The target, a Mycobacteriales protein annotated as "twin-arginine translocation pathway signal" (possibly one domain of it): MAAAGTAYATVYRDDVATSAESAHDVVAAADDGTVALLSYSPKSLDADLAKGQSHLTGQFLTYYKEFTTKVVKPAATENNVETKAQVIRSAVSRLSADDAQVLSFVNQSTTSKTKPEPELTSSSVKISLQRVNGEWLISSFDPV

The starting binder, a nanobody: EVQLVESGGGLVQAGGSLRLSCVASGITERFGMLAWYRQPPGNERDWVATIFLLMPYYADSVKGRFTVSRDNAKNTLYLQMNSLEPEDTATYYCWDFKNEIWGQGTLVTVSS

In silico complex, binder last:
């Protein structure tokens, strides 16, 4: 009786800790990646885009590399675009061993040569993540 | 299965305006990875405009004349085309980068 109860509590506690730890890791990856993807400035543009790239995997990574090189860098440089994002709230909406989804509420402040006063926007996004070699990386970023 | 349906094309005189729509149907969770392309007669498809990571971007040829926007509640991406020129004559396509699918296209003809 006592031994069975101890083993159950240990196994149950480990499972809950692993699930809770996985949920925390997923949220942290989604939050960090979201801020990196939605934040850049002219002074550090190359580094900012590389940082965003480091959070991505799969087809989204390939698309991000192409679009940031061909479109985002020229546009941000020409118009002196600076944008900063903050995740206000996020929650795991789906979690499995290798796939996850996070719903995030994000604020973003943007300035540019033509709009020097900060423009504030708020968005809800669904972030899909895949576990790659023990790391949670963003595989899609979908406004909702 | 995701499908993209473009509409709003037609014949318009130079200087006129048209508003195109791309409606995503099926199970869809993505509009941050959609783009507008166009294919002029006898030419390849060229990128026109997209919303990338919550911000709009435009090809130089349409900047200031076209506006891309989104209605998430209707799963619809719009392209407002103003000050149309004969060189804007093309079939306009919606492209989904995640699923790698094209819509059927909508023909825009701008007459002089």
């Amino acid at each position: 009786m006592a031994a069975a109860g101890t083993a159950y509590a240990t196994v149950y506690r480990d499972d809950v800790a692993t699930s809770a730890e996985s949920a925390h890791d997923v949220v942290a990856a989604a939050d960090d990646g979201t801020v990196a993807l939605l934040s850049y400035s002219p002074k550090s543009l190359d580094a900012d885009l590389a940082k965003g790239q480091s959070h991505l995997t799969g087809q989204f990574l390939t698309y991000y590399k192409e679009f940031t090189t061909k479109v985002v860098k020229p546009a941000a440089t020409e118009n002196n675009v600076e944008t900063k994002a903050q995740v206000i709230r996020s929650a795991v909406s789906r979690l499995s061993a290798d796939d996850a989804q996070v719903l995030s509420f994000v604020n973003q402040s943007t300035t540019s040569k033509t709009k020097p006063e900060p423009e504030l926007t708020s968005s809800s996004v669904k972030i899909s993540l895949q576990r790659v070699n023990g790391e949670w990386l963003i595989s899609s970023f979908d406004p909702v | 299965e995701v499908q993209l349906v473009e509409s709003g094309g037609g014949l318009v005189q130079a200087g006129g305006s048209l508003r195109l729509s791309c409606v995503a149907s099926g199970i869809t969770e993505r509009f941050g990875m959609l783009a507008w392309y166009r294919q002029p007669p006898g030419n390849e498809r060229d990128w026109v405009a997209t919303i990338f990571l919550l911000m709009p971007y435009y090809a130089d040829s349409v900047k200031g004349r076209f506006t891309v926007s989104r209605d998430n509640a209707k799963n619809t991406l719009y392209l407002q085309m103003n000050s149309l020129e004969p060189e804007d004559t093309a079939t306009y396509y919606c492209w989904d980068f995640k699923n790698e699918i094209w819509g059927q296209g909508t023909l825009v003809t701008v007459s002089s």

The site is a largely hydrophobic surface where helices meet strands. The binder's CDR2 covers it, with Phe52 and Tyr57 against the target's helical stretch from Tyr64 to Ala75, and Leu53 and Leu54 reaching toward the target's Leu37, Leu38 and Phe141. CDR1 and CDR3 sit around the margins.

All structures and binding outcomes here are predicted by computation, and none is measured. Residues are numbered sequentially along each chain, not by an antibody scheme. Each trial mutates the best binder so far, the parent sequence.

## Trial 1: positions 52 and 54

Phe52Val with Leu54Thr scores far below the parent sequence. In the parent, Phe52 lies against the target's Tyr64, Phe67, Thr68 and Val72, while Leu54 meets its Leu38, Val125, Phe141 and Pro143. The variant cannot be placed reliably. Shrinking both side chains probably removes too much hydrophobic surface.

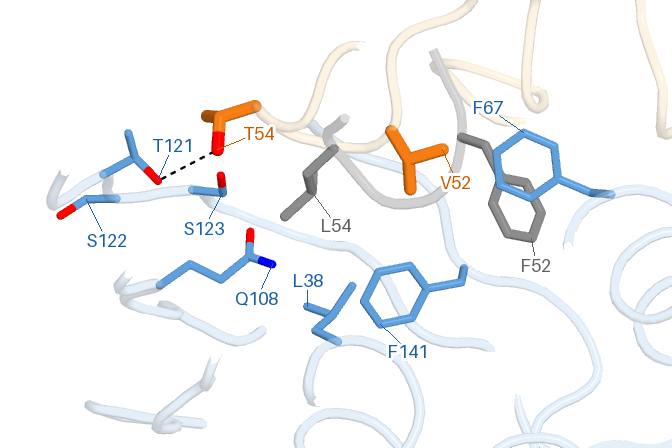
Leu54Thr and Phe52Val near the target's Leu38, Phe67 and Phe141, with old side chains in gray, new ones in orange and target residues in blue. Each close-up shows one of several predicted models, with close polar atoms joined by dashes; only those that persist from model to model count as bonds in the text.

## Trial 2: positions 33, 57 and 97

Met33Gly, Tyr57Phe and Phe97Gly together score level with the parent sequence, which stays. The glycines give up most of the contact these positions made with the target's Tyr63. Phe57 loses the hydrogen bond to the target's Tyr40 but still covers Phe67, Val71, Val72 and Ala75, suggesting that the ring matters more than the hydroxyl.

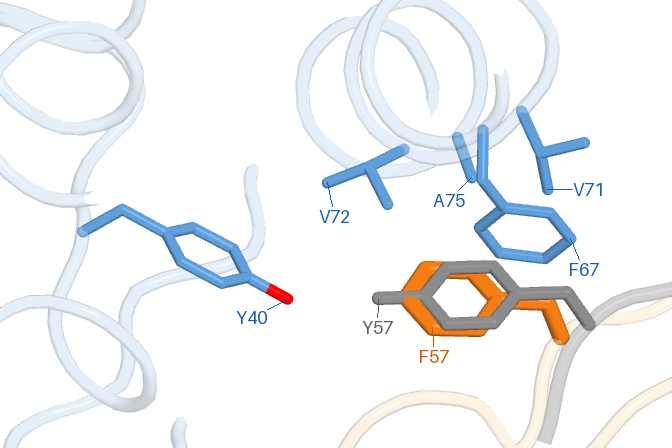
Tyr57Phe with the target's Tyr40, Phe67, Val71, Val72 and Ala75.

## Trial 3: positions 30 and 52

With Arg30Gly and Phe52Tyr, the binder scores below its parent. Position 30 merely trades a glancing contact with the target's Asp142 for one with Lys126. Tyr52 keeps the target's Tyr64, Phe67 and Val72 but loses Thr68. A hydroxyl may fit poorly in this nonpolar spot, though the glycine could also contribute.

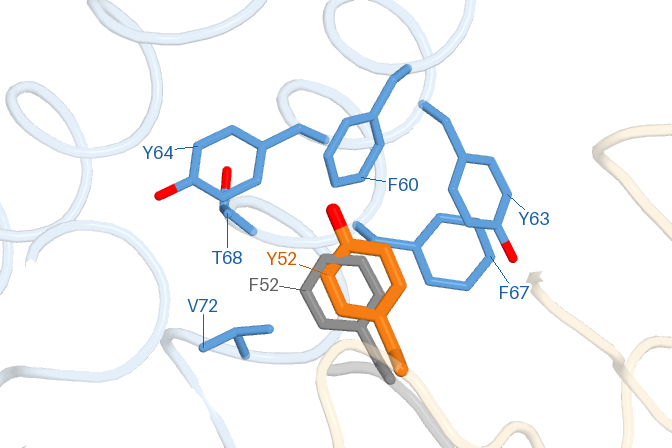
Phe52Tyr among the target's Tyr64, Phe67, Thr68 and Val72.

## Trial 4: positions 30 and 52

Arg30His and Phe52Val score below the parent sequence. The binder's His30 and Phe31 gain backbone hydrogen bonds to the target's Asp142, but its Glu29 now sits near that same negative charge. Val52 retains only the target's Val72, so lost packing along the helix is a likely cost.

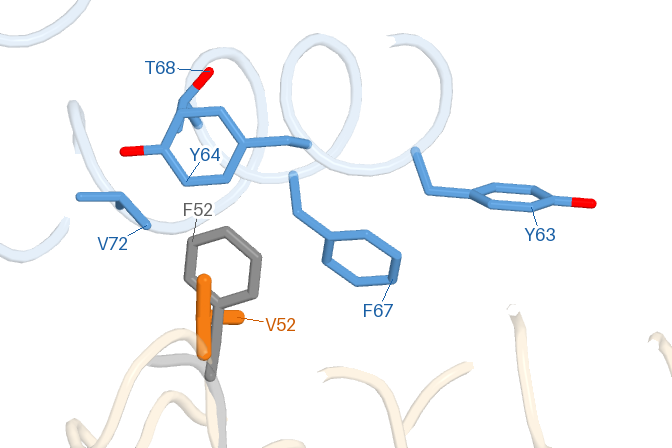
Phe52Val beside the target's Tyr64, Phe67, Thr68 and Val72.

## Trial 5: positions 29 and 98

Glu29Leu with Lys98Phe leaves the score about unchanged, and the parent is kept. Leu29 forfeits the salt bridge to the target's Lys126 and finds no lasting partner. Phe98 rests against the target's Gln59, which the lysine only grazed, and the binder's Arg30 picks up the target's Ser140. Gains and losses may cancel.

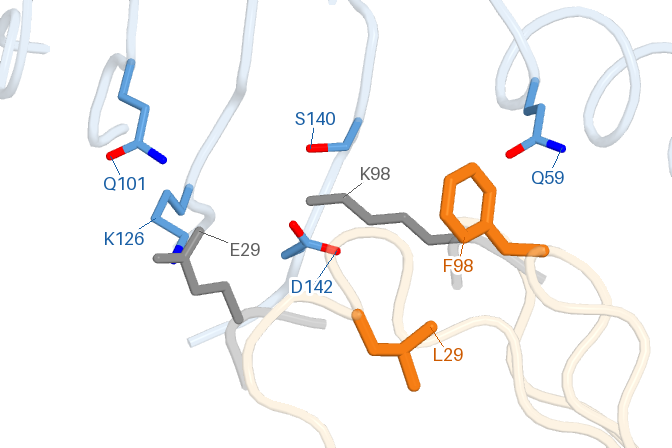
Lys98Phe and Glu29Leu with the target's Gln59, Lys126, Ser140 and Asp142.

## Trial 6: positions 52 and 57

Phe52Leu and Tyr57Arg put the binder far below its parent. Both original rings lean on the target's Phe67 and Val72, and without them no dependable complex emerges. Leucine offers less surface, and arginine brings charge to a hydrophobic face; either could be responsible.

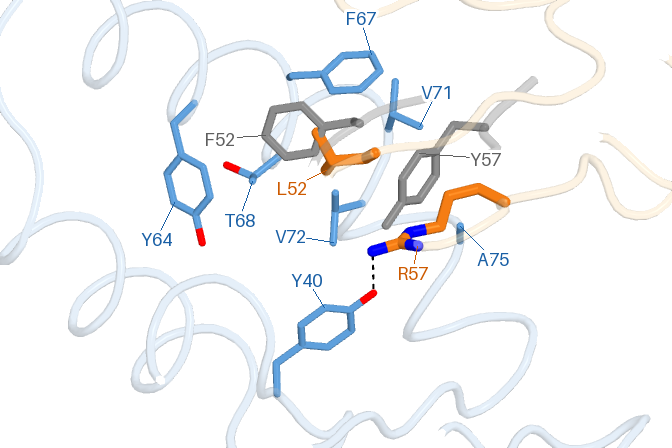
Tyr57Arg and Phe52Leu along the target's Tyr64, Phe67, Val72 and Ala75.

## Trial 7: positions 53 and 97

The pair Leu53Glu and Phe97Leu scores far below the parent sequence. Leu53 nestles among the target's Leu37, Phe60, Tyr64 and Phe141, while Phe97 meets its Tyr63. The variant's placement is uncertain, but burying a carboxylate is the likelier problem, since Phe97 was removed without a net penalty in trial 2.

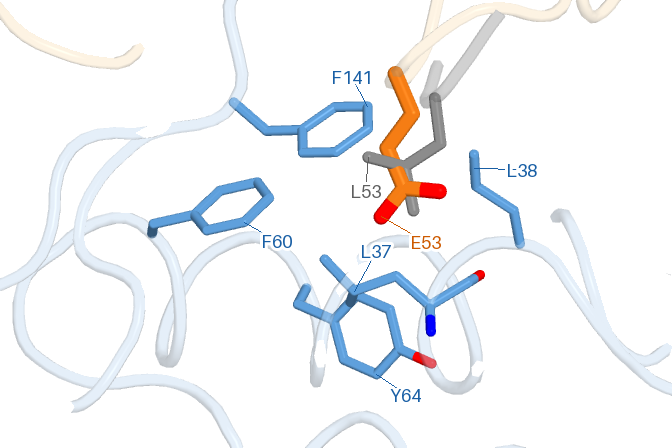
Leu53Glu amid the target's Leu37, Leu38, Phe60, Tyr64 and Phe141.

## Trial 8: positions 33, 57 and 98

Met33Gly, Tyr57Phe and Lys98Ile score above the parent, and all three are carried forward. Gly33 and Phe57 behave as in trial 2. Ile98 settles against the target's Gln59 and Phe60, where lysine made little contact. That nonpolar packing plausibly helps, although this variant also differs from trial 2 in keeping Phe97.

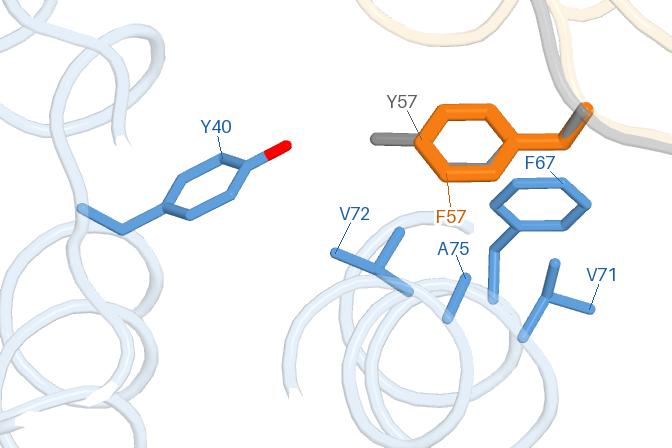
Tyr57Phe against the target's Tyr40, Phe67, Val71, Val72 and Ala75.

## Trial 9: positions 29 and 98

Glu29Leu with Ile98Ser scores below the new parent sequence. Leu29 loses the glutamate's hydrogen bond to the target's Ser128 and its contact with Ser140. Ser98 lets go of the target's Phe60 and only brushes Gln59. The binder's Phe31 gains the target's Phe60 and Tyr63, apparently without making up the difference.

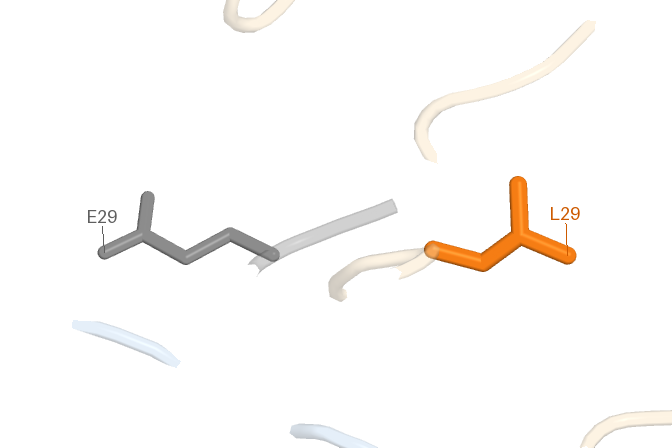
Glu29Leu, with the old binder laid onto the new pose and no target residue close enough to draw.

## Trial 10: positions 29, 52 and 55

Combining Glu29Asn, Phe52Leu and Met55Ile drops the score far below the parent's. No trustworthy pose remains to explain it. Met55 was marginal to the interface and Glu29 sat at its edge, whereas Phe52 spanned the target's helix from Tyr63 to Val72. Losing that ring is the leading suspect, as Phe52Leu also appears in trial 6.

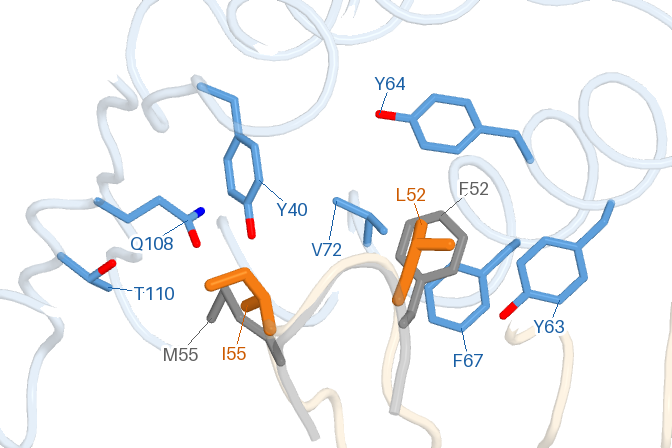
Phe52Leu and Met55Ile with the target's Tyr40, Tyr64, Phe67, Val72 and Gln108.

## Trial 11: positions 57 and 100

Phe57Val and Glu100Leu score far below the parent sequence. Valine may be too short to cover the target's Phe67, Val71, Val72 and Ala75 as the ring does, and leucine cannot reproduce Glu100's hydrogen bond to the target's Gln59. The modelled complex is too uncertain to separate these effects.

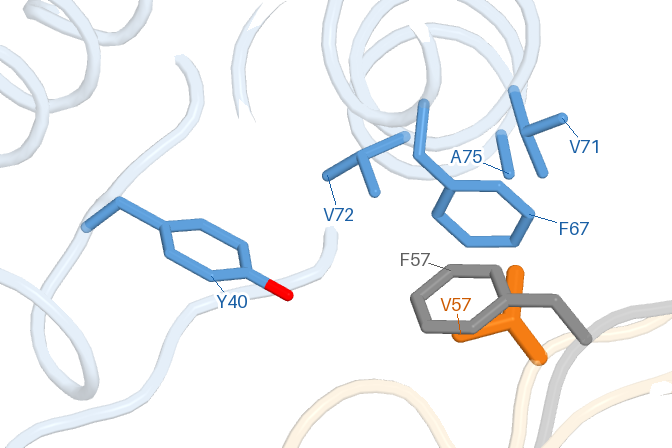
Phe57Val facing the target's Phe67, Val71, Val72 and Ala75.

## Trial 12: positions 29, 50 and 53

With Glu29His, Thr50Tyr and Leu53Gly, the score falls far below the parent's. Again there is no reliable pose. Glycine would empty the hydrophobic pocket Leu53 fills, tyrosine may crowd the target's Phe67 where threonine fits, and histidine changes the polar contact with the target's Ser128.

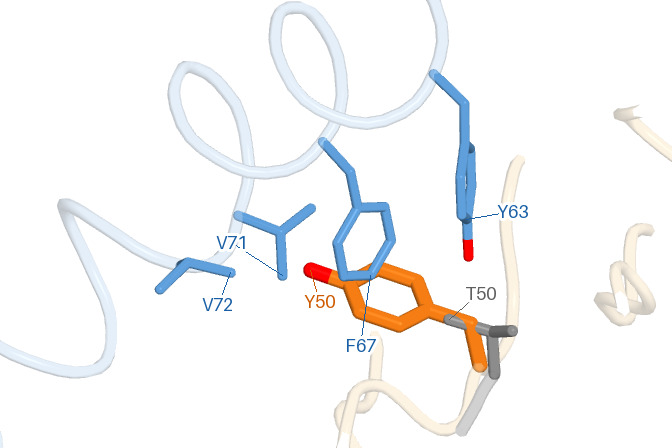
Thr50Tyr near the target's Tyr63, Phe67, Val71 and Val72, with the variant laid onto the earlier design's pose.

## Trial 13: positions 55 and 97

Met55Thr with Phe97Gly scores above the parent sequence, and both mutations are kept. Where methionine only skimmed the target, Thr55 hydrogen-bonds to its Gln108. Gly97 largely releases the target's Tyr63. Neighboring contacts shift too: the binder's Ala35 gains the target's Phe67, Trp47 gains Ala75, Leu53 exchanges Tyr64 for Leu38, and Phe57 loses Val71. Either the new bond or this resettling could explain the gain.

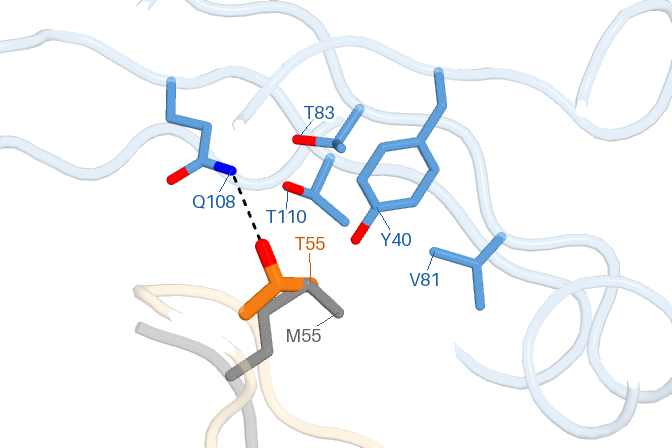
Met55Thr beside the target's Tyr40, Val81, Gln108 and Thr110.

## Trial 14: positions 29 and 31

Glu29Leu and Phe31Gly score below the parent. Here Glu29 forms a salt bridge with the target's Lys126, though close to its Asp142, and leucine makes no persistent contact. Gly31 and Gly33 gain backbone hydrogen bonds to the target's Phe141 and Tyr63, respectively. Phe31 had little target contact to lose, so the cost may lie in the salt bridge or in a looser CDR1.

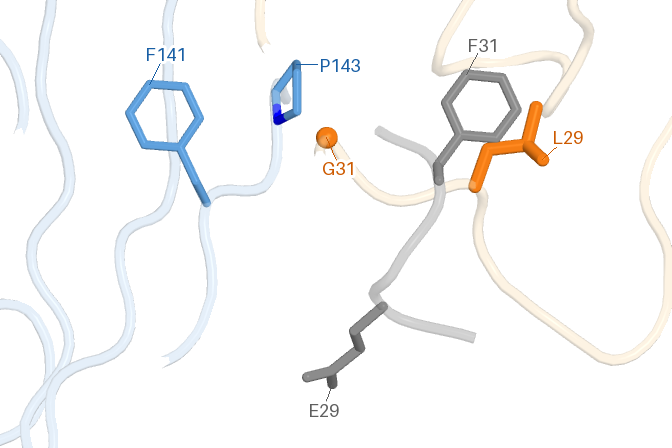
Phe31Gly and Glu29Leu with the target's Phe141 and Pro143, the old binder laid onto the new pose.

## Trial 15: positions 30 and 33

Arg30Ser and Gly33Ala lift the score above the parent's, and both are retained. Ser30 makes a backbone hydrogen bond to the target's Asp142, which arginine only grazed. Ala33's methyl restores contact with the target's Tyr63, and the binder's Glu29 meets the target's Ser140. A similar backbone bond accompanied a lower score in trial 4, so that bond alone is no guarantee.

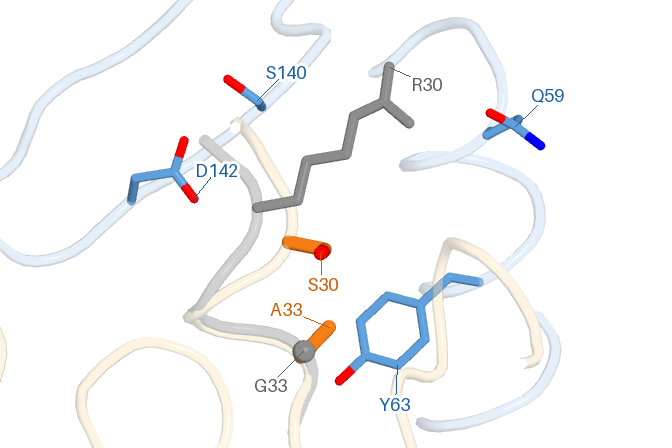
Arg30Ser and Gly33Ala with the target's Gln59, Tyr63, Ser140 and Asp142.

## What the target wants

The best design comes from trial 15 and scores far above the start, with a confidently predicted interface. Relative to the start, it carries Arg30Ser, Met33Ala, Met55Thr, Tyr57Phe, Phe97Gly and Lys98Ile.

Its sequence: EVQLVESGGGLVQAGGSLRLSCVASGITESFGALAWYRQPPGNERDWVATIFLLTPFYADSVKGRFTVSRDNAKNTLYLQMNSLEPEDTATYYCWDGINEIWGQGTLVTVSS

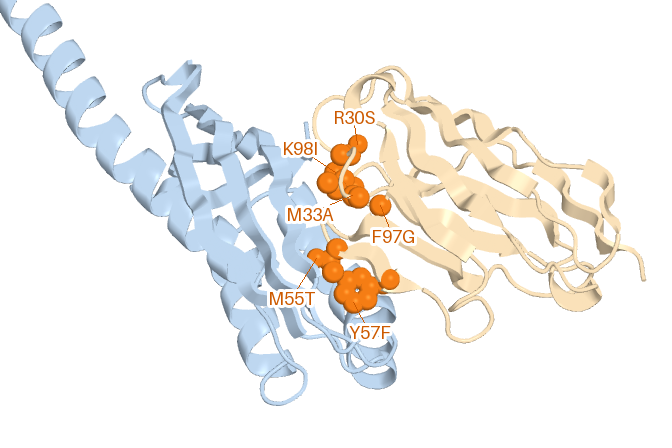
The whole final complex, with the target in pale blue, the binder in pale orange and side chains that differ from the start as orange spheres.

Because mutations always came in groups, individual preferences are inferences. The predictions favor a hydrophobic CDR2 at the center: phenylalanine at 52 along the target's Tyr63 to Val72, an aromatic ring at 57 near its Val72 and Ala75, and leucines at 53 and 54 around its Leu38 and Phe141.

Around that core, they favor threonine at binder position 55 for the target's Gln108, isoleucine at 98 for its Gln59 and Phe60, alanine at 33 for its Tyr63, and serine at 30 beside its Asp142. Position 97 can do without a side chain, while no variant replacing Glu29 scores above its parent.

The changes to avoid, on these predictions, are shrinking the hydrophobic CDR2 anchors, putting charge at 53 or 57, and probably adding bulk at 50. Every variant that replaces Phe52, even with tyrosine, scores below its parent.